Student: Which surface of the target does this minibinder cover? The target is a HEPN AbiU2-like domain-containing protein from Pseudomonadota.

Target sequence: MGTAREKVIDAVDVLNDIIGDLVAGTNVFREYRERYKAGTFSAEQLSAVQRMCFSHLALALCKLLEFWENYQKLVPDTFRQNLKNLNGTIRKRGAKDFRNKVAGHTWDKKLQRPLRQSEVMKMLELLLGAHADHFLNWVNDPAKNEYPNTVLSVVESLRDAIARQYEIAPTEILER

Starting binder: MSKKLTDKEIKEIIQHKFVNKDYTKEEIRELLKQLKDKDVREYLLEKLDKVTDPDDEILGIIAGFLIPPD

A model of the two together, with the target as the first chain:
């Protein structure tokens, strides 16, 4: 009884964390691009922030894959197809490989050496696709965040649907 | 003939041009040809040839990662 309800509260909490990560990664990227244009941010600082944001977003996308693996029984039927489609896209973009080989480690155990920059760039290109802005807008587009148009819209709507279905009050999350 | 650009200066010019969407492929090509690192130069020139969208910023992002800060 308490364990079952605690698992639902955990699921909502995980979705809240993912939401925060997706918002932070896209907002920081966009803000620091504008600071660079305004001349208050150097080229080296821009590249460092971009690396940080893409690593962070890849990690957040992987958390959504893990959410499905651990909590799929809590996912309402009306969300299942869109969440499966979203997870398929996350895998096709190579987010898991990027997390494992670029964001998390300096040594690739399979290759027995560090990745070369060309190998890292290949993974970055797969993650971003042909357009960095299309990737960012697919994750979080303030003009089009209606369900199911962006990753953020799907995760927010799912969090709200689970919380409503199981009658989870915000105070139960904050006061645990 | 004139003062040569360092790879760092080339990186800064390229990133500025891509972020501001103030570039032509010909301008970027002439900058990339001046890079001293042969492997980075050839890689970026090959990617430039495949750019089809004038608003695409991804090559600028890649150049920022590949061209050394020095």
């Amino acid at each position: 009884m308490g364990t079952a309800r605690e698992k639902v509260i955990d699921a909502v909490d995980v979705l809240n964390d993912i939401i925060g990560d997706l918002v932070a990664g896209t907002n920081v990227f966009r803000e620091y691009r504008e600071r660079y244009k305004a001349g208050t941010f150097s080229a080296e600082q821009l590249s460092a922030v971009q690396r940080m944001c893409f690593s962070h977003l890849a990690l957040a996308l992987c958390k959504l894959l893990e959410f499905w693996e651990n909590y799929q029984k809590l996912v309402p039927d009306t969300f299942r197809q869109n969440l499966k489609n979203l997870n398929g896209t996350i895998r096709k973009r190579g987010a898991k490989d990027f997390r494992n080989k670029v964001a998390g480690h300096t040594w690739d155990k399979k290759l027995q050496r560090p990745l070369r920059q060309s190998e890292v760039m290949k993974m970055l290109e797969l993650l971003l696709g042909a357009h960095a802005d299309h990737f960012l807008n697919w994750v979080n587009d303030p003009a089009k965040n209606e369900y199911p148009n962006t990753v953020l819209s799907v995760v927010e709507s799912l969090r709200d649907a689970i919380a409503r279905q199981y009658e989870i009050a915000p105070t139960e999350i904050l006061e645990r | 003939m004139s003062k040569k650009l360092t790879d760092k200066e080339i990186k800064e010019i390229i990133q500025h041009k891509f972020v501001n969407k103030d570039y032509t492929k010909e301008e970027i090509r002439e900058l990339l040809k001046q890079l001293k690192d042969k492997d980075v130069r050839e890689y970026l020139l090959e990617k430039l040839d495949k750019v089809t969208d004038p608003d695409d910023e991804i090559l600028g992002i890649i150049a920022g990662f590949l061209i050394p800060p020095d």

Tutor: A mostly helical face, including target residues from R33 to F54 and Q117 to H131, met chiefly by the binder's first and fourth helices. All the structures and binding outcomes here are computed predictions, not measurements.

Student: The first mutant has E to K at binder position 12, in helix 1, where glutamate rests on the target's A43. What happens?

Tutor: It ranks lower than the starting design. No reliable pose emerges, so the cause is unclear.

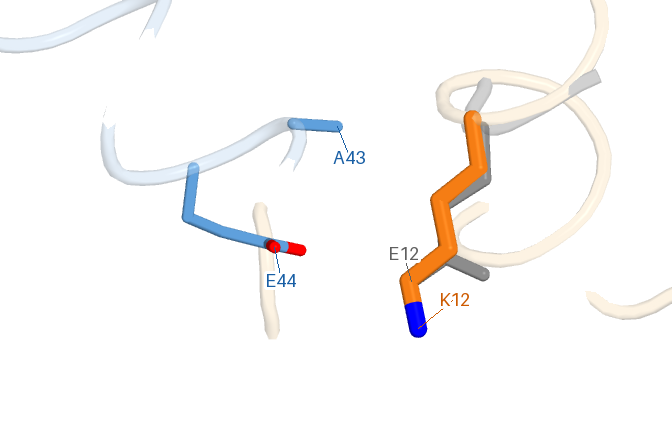
E to K at position 12 near target A43 and E44, with the old side chain gray, the new orange and target residues blue. Only one of the repeated predictions is pictured each time, with dashes for its possible hydrogen bonds; some don't hold up in repeat predictions, and the text doesn't count them.

Student: What about N to M at position 20, in helix 1? Asparagine only grazes the target's K37.

Tutor: This is predicted to bind far better and becomes the running best. Methionine lies against K37, probably giving the lysine's hydrocarbon stem a nonpolar partner.

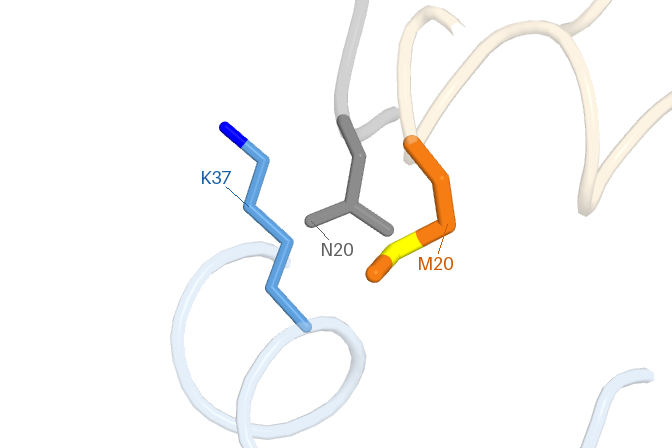
N to M at position 20, beside target K37.

Student: And P to Y at position 68, a loop residue that hardly reaches the target's E44?

Tutor: It ranks lower than the running best. Tyrosine contacts target R51, F98, V102, V120 and L124, with a hydrogen bond to S55 and a backbone one to Q117, but binder I67 no longer rests on target S47. Accommodating the ring there may disturb the neighboring loop.

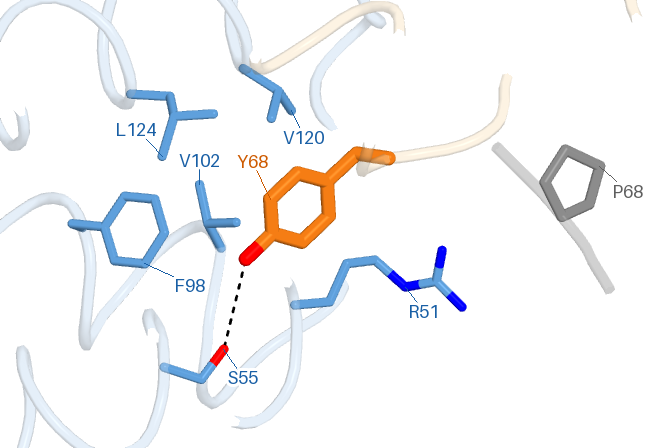
P to Y at position 68 amid target R51, S55, F98, V102, V120 and L124, with the old binder overlaid on the new pose.

Student: Next is E to Q at position 12. Glutamate touches the target's A43 and sits near its similarly charged E44.

Tutor: The replacement is predicted to diminish binding. Glutamine keeps the A43 contact and hydrogen-bonds to E44, which looks favorable, so the contacts don't explain glutamate's advantage.

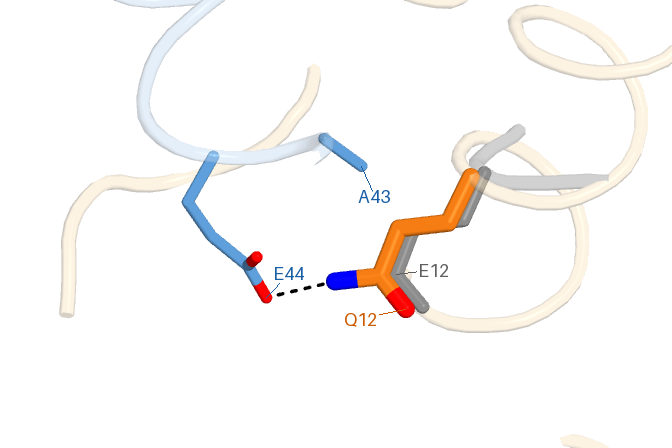
E to Q at position 12, with target A43 and E44.

Student: How about Q to M at position 15, in helix 1? Glutamine hydrogen-bonds to the target's A43 backbone and touches L46.

Tutor: The ranking is essentially unchanged, so glutamine stays. Methionine contacts target Y36, A43 and L46, perhaps offsetting the lost hydrogen bond.

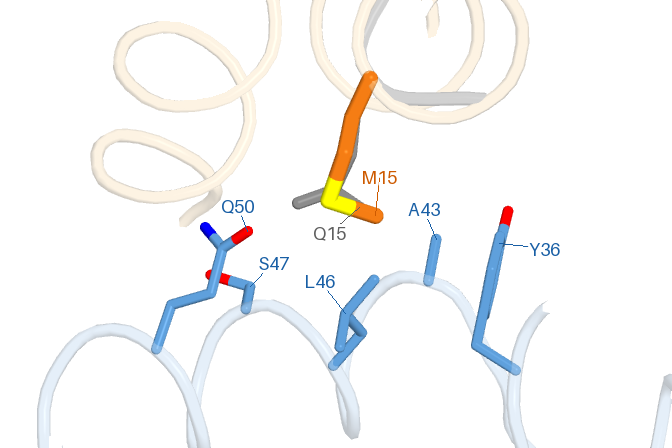
Q to M at position 15, among target Y36, A43, L46, S47 and Q50.

Student: Then I to Q at position 58, in helix 4, where isoleucine leans on the target's L128 and A130?

Tutor: It is predicted to boost binding and joins M20 in the running best. Glutamine hydrogen-bonds to the target's G129 backbone and touches A132. A polar side chain plausibly suits the exposed backbone of this loop.

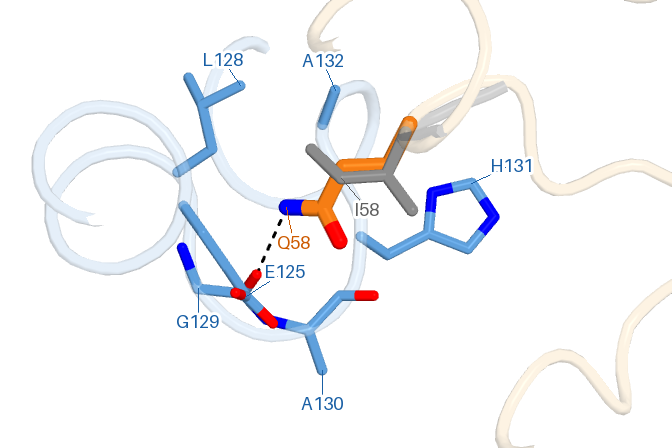
I to Q at position 58, alongside target E125 and L128 through A132.

Student: What of F to W at position 65, in helix 4? Phenylalanine nestles among target R51, F54, F98, V102, V120 and L124, with backbone hydrogen bonds to S47 and R51.

Tutor: That mutant ranks far lower. Tryptophan meets the same residues, but the S47 bond disappears, as does binder K11's bond to target Q117. The larger ring may wedge the binder out of position.

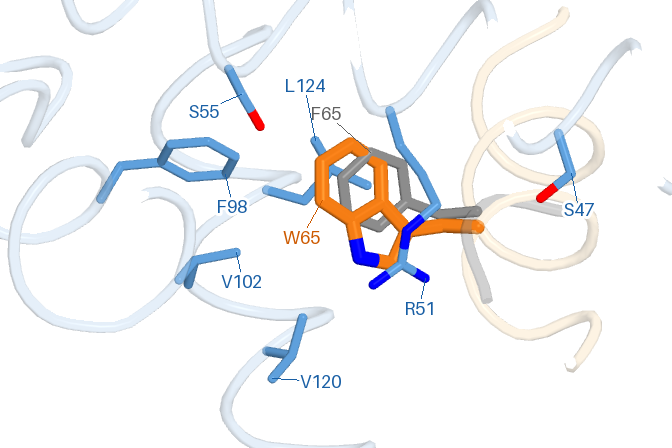
F to W at position 65, surrounded by target S47, R51, S55, F98, V102, V120 and L124.

Student: Suppose Q to M at position 15 is made with Q58 present. Glutamine still contacts the target's A43 backbone and L46.

Tutor: Predicted binding is again about the same, and the running best stands. Methionine rests on A43 and L46, suggesting that glutamine's hydrogen bond is dispensable.

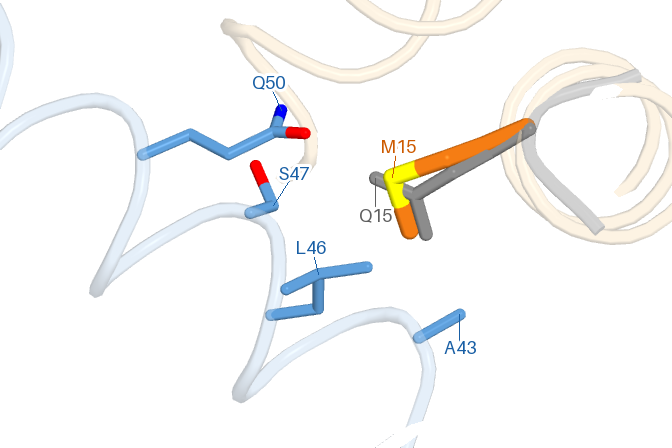
Q to M at position 15, with target A43, L46, S47 and Q50.

Student: And D to E at position 70, the binder's last residue? Aspartate lies near the target's negative E44.

Tutor: It ranks about level and isn't kept. Glutamate scarcely brushes E44, and a probably mobile chain end with unchanged charge has little to offer.

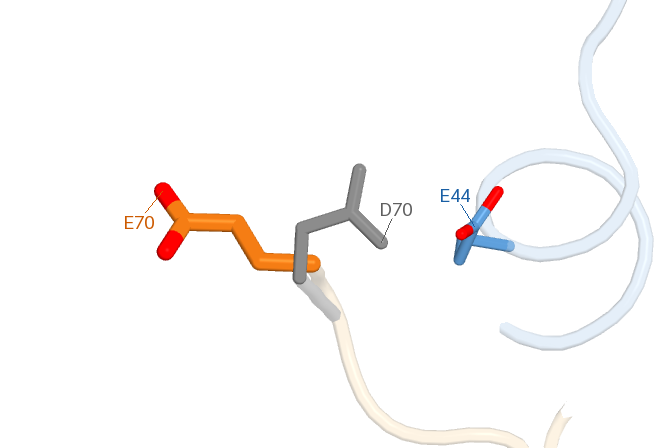
D to E at position 70, near target E44.

Student: What does Q to Y at position 15 do, given glutamine's contacts with target A43 and L46?

Tutor: It is predicted to bind worse. Tyrosine touches target A43, L46, S47 and Q50, hydrogen-bonding to Q50, yet binder K8 loses packing on target E44, and binder V40 on Q117 and S118. A rigid ring may shift the binder more than flexible methionine does.

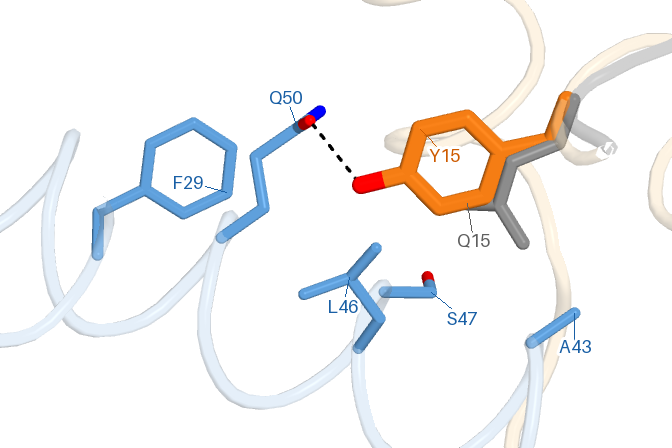
Q to Y at position 15, among target F29, A43, L46, S47 and Q50.

Student: Now F to R at position 65, where phenylalanine fills the hollow lined by target F54, F98, V102, V120 and L124?

Tutor: The ranking falls sharply, and the model offers no trustworthy pose. Burying a positive charge in a greasy pocket beside the target's R51 would likely be costly.

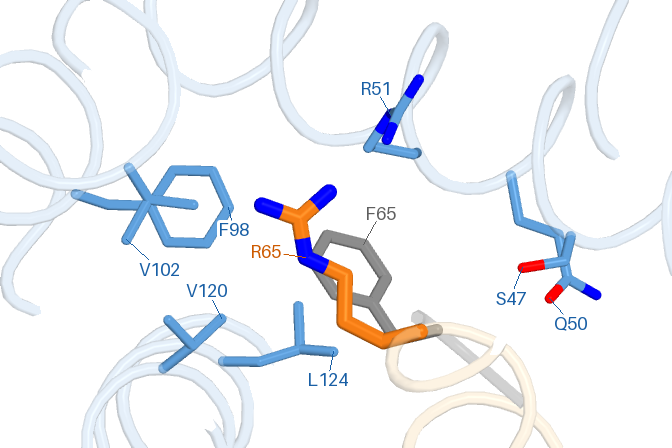
F to R at position 65, with target S47, Q50, R51, F98, V102, V120 and L124.

Student: How does L to M at position 66 fare? This loop leucine sits against target Q117 and V120.

Tutor: It ranks lower. Methionine touches target Q117 and M121 and forms a backbone hydrogen bond to Q117, but leaves V120. Binder K8 and K11 also lose their links to target E44 and Q117, so branched leucine may seat the binder better.

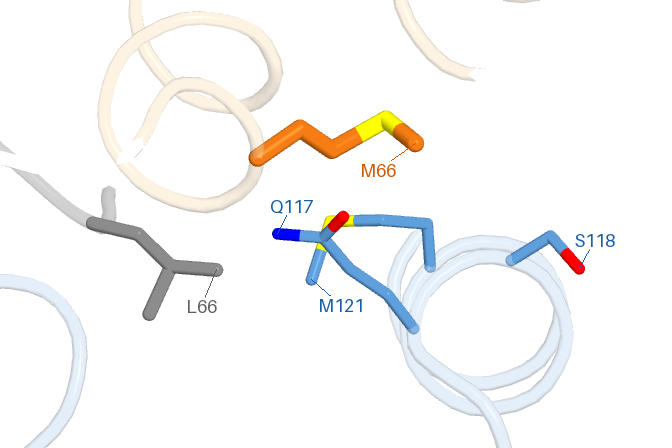
L to M at position 66 near target Q117, S118 and M121, with the old binder superimposed on the new pose.

Student: Consider K to F at position 11, in helix 1. Lysine hydrogen-bonds to the target's Q117.

Tutor: This is predicted to diminish binding greatly. Phenylalanine can't make that bond and only skims Q117, while binder F65 loses its bond to target S47. The site seems to need a polar tip.

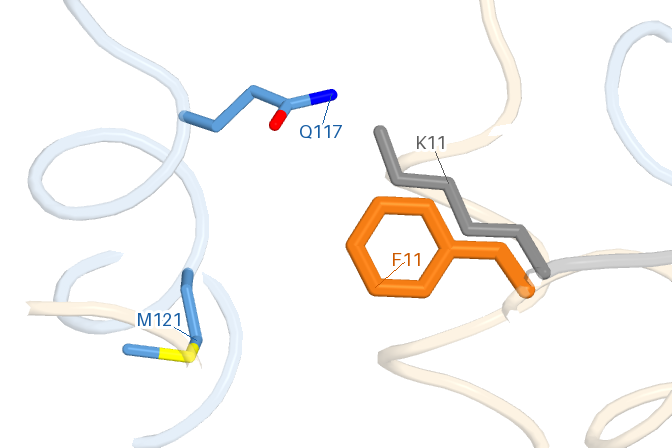
K to F at position 11, beside target Q117 and M121.

Student: What about P to Y at position 68 with Q58 in place? Proline still makes only glancing contact with target E44.

Tutor: Here it is predicted to bind better, and Y68 enters the running best. Tyrosine now lies on target R51 alone, a pairing that suits an aromatic ring, without entering the pocket that holds binder F65. That placement may explain the reversal, though how Q58 would cause it is unclear.

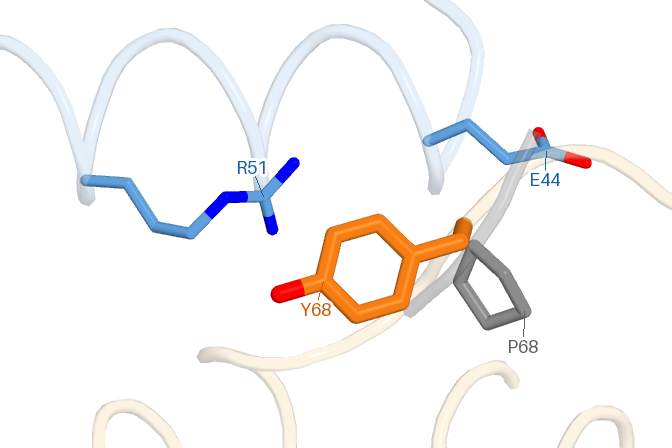
P to Y at position 68, with target E44 and R51.

Student: And H to F at position 16, in helix 1, where histidine hydrogen-bonds to the target's Y36?

Tutor: It ranks far lower, with no dependable pose. Phenylalanine lacks histidine's ring nitrogens, so the missing hydrogen bond is a plausible cause.

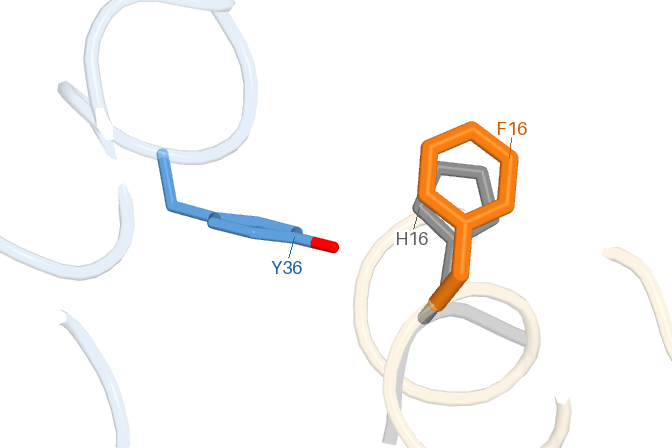
H to F at position 16 beside target Y36, with the mutant overlaid on the earlier pose.

Student: What happens with A to Y at position 63, in helix 4? Alanine is just within reach of target M121.

Tutor: Predicted binding is much worse. Tyrosine touches target A132 instead, while binder K11 and V40 lose target Q117, and binder Q15 loses its bond to target A43. The bulk probably forces a different seating.

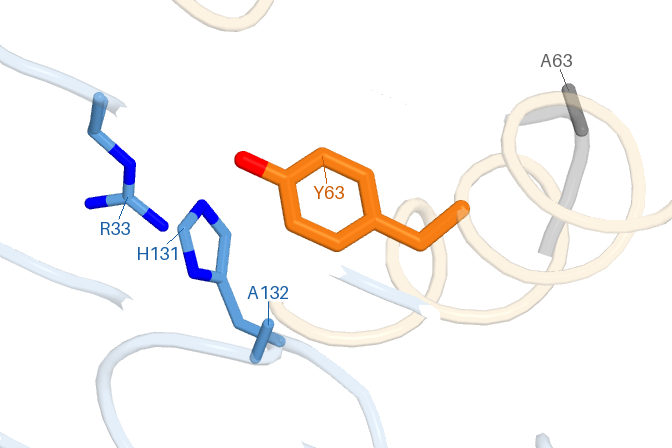
A to Y at position 63 with target R33, H131 and A132, the old binder superimposed on the new pose.

Student: Which design comes out best overall?

Tutor: The one carrying M20, Q58 and Y68. It ranks far higher than the start, with a confidently modelled interface.

Final binder: MSKKLTDKEIKEIIQHKFVMKDYTKEEIRELLKQLKDKDVREYLLEKLDKVTDPDDEQLGIIAGFLIYPD

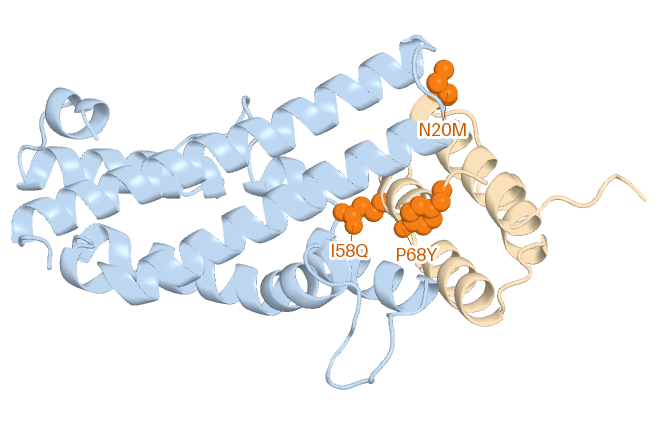
The final complex, with the target pale blue, the binder pale orange and the changed side chains as orange spheres.

Student: So what does this target want from a binder?

Tutor: The predictions favor phenylalanine at binder position 65, in the target's hydrophobic pocket, with leucine at 66. Helix 1 does best with polar K11 and H16 hydrogen-bonding to target Q117 and Y36, glutamate at 12, and methionine at 20 against target K37. Position 15 accepts glutamine or methionine, and 70 either acid. Glutamine at 58 suits the target's G129 backbone, and with it present, tyrosine at 68 suits target R51. Salt bridges from binder K8, K47 and E57 to target E44, E125 and R33 also appear, though no replacement probes them.

The predictions disfavor tryptophan or arginine at 65, methionine at 66, lysine or glutamine at 12, and the aromatic replacements tried at 11, 15, 16 and 63. Extra local contacts can come at the expense of the fit elsewhere.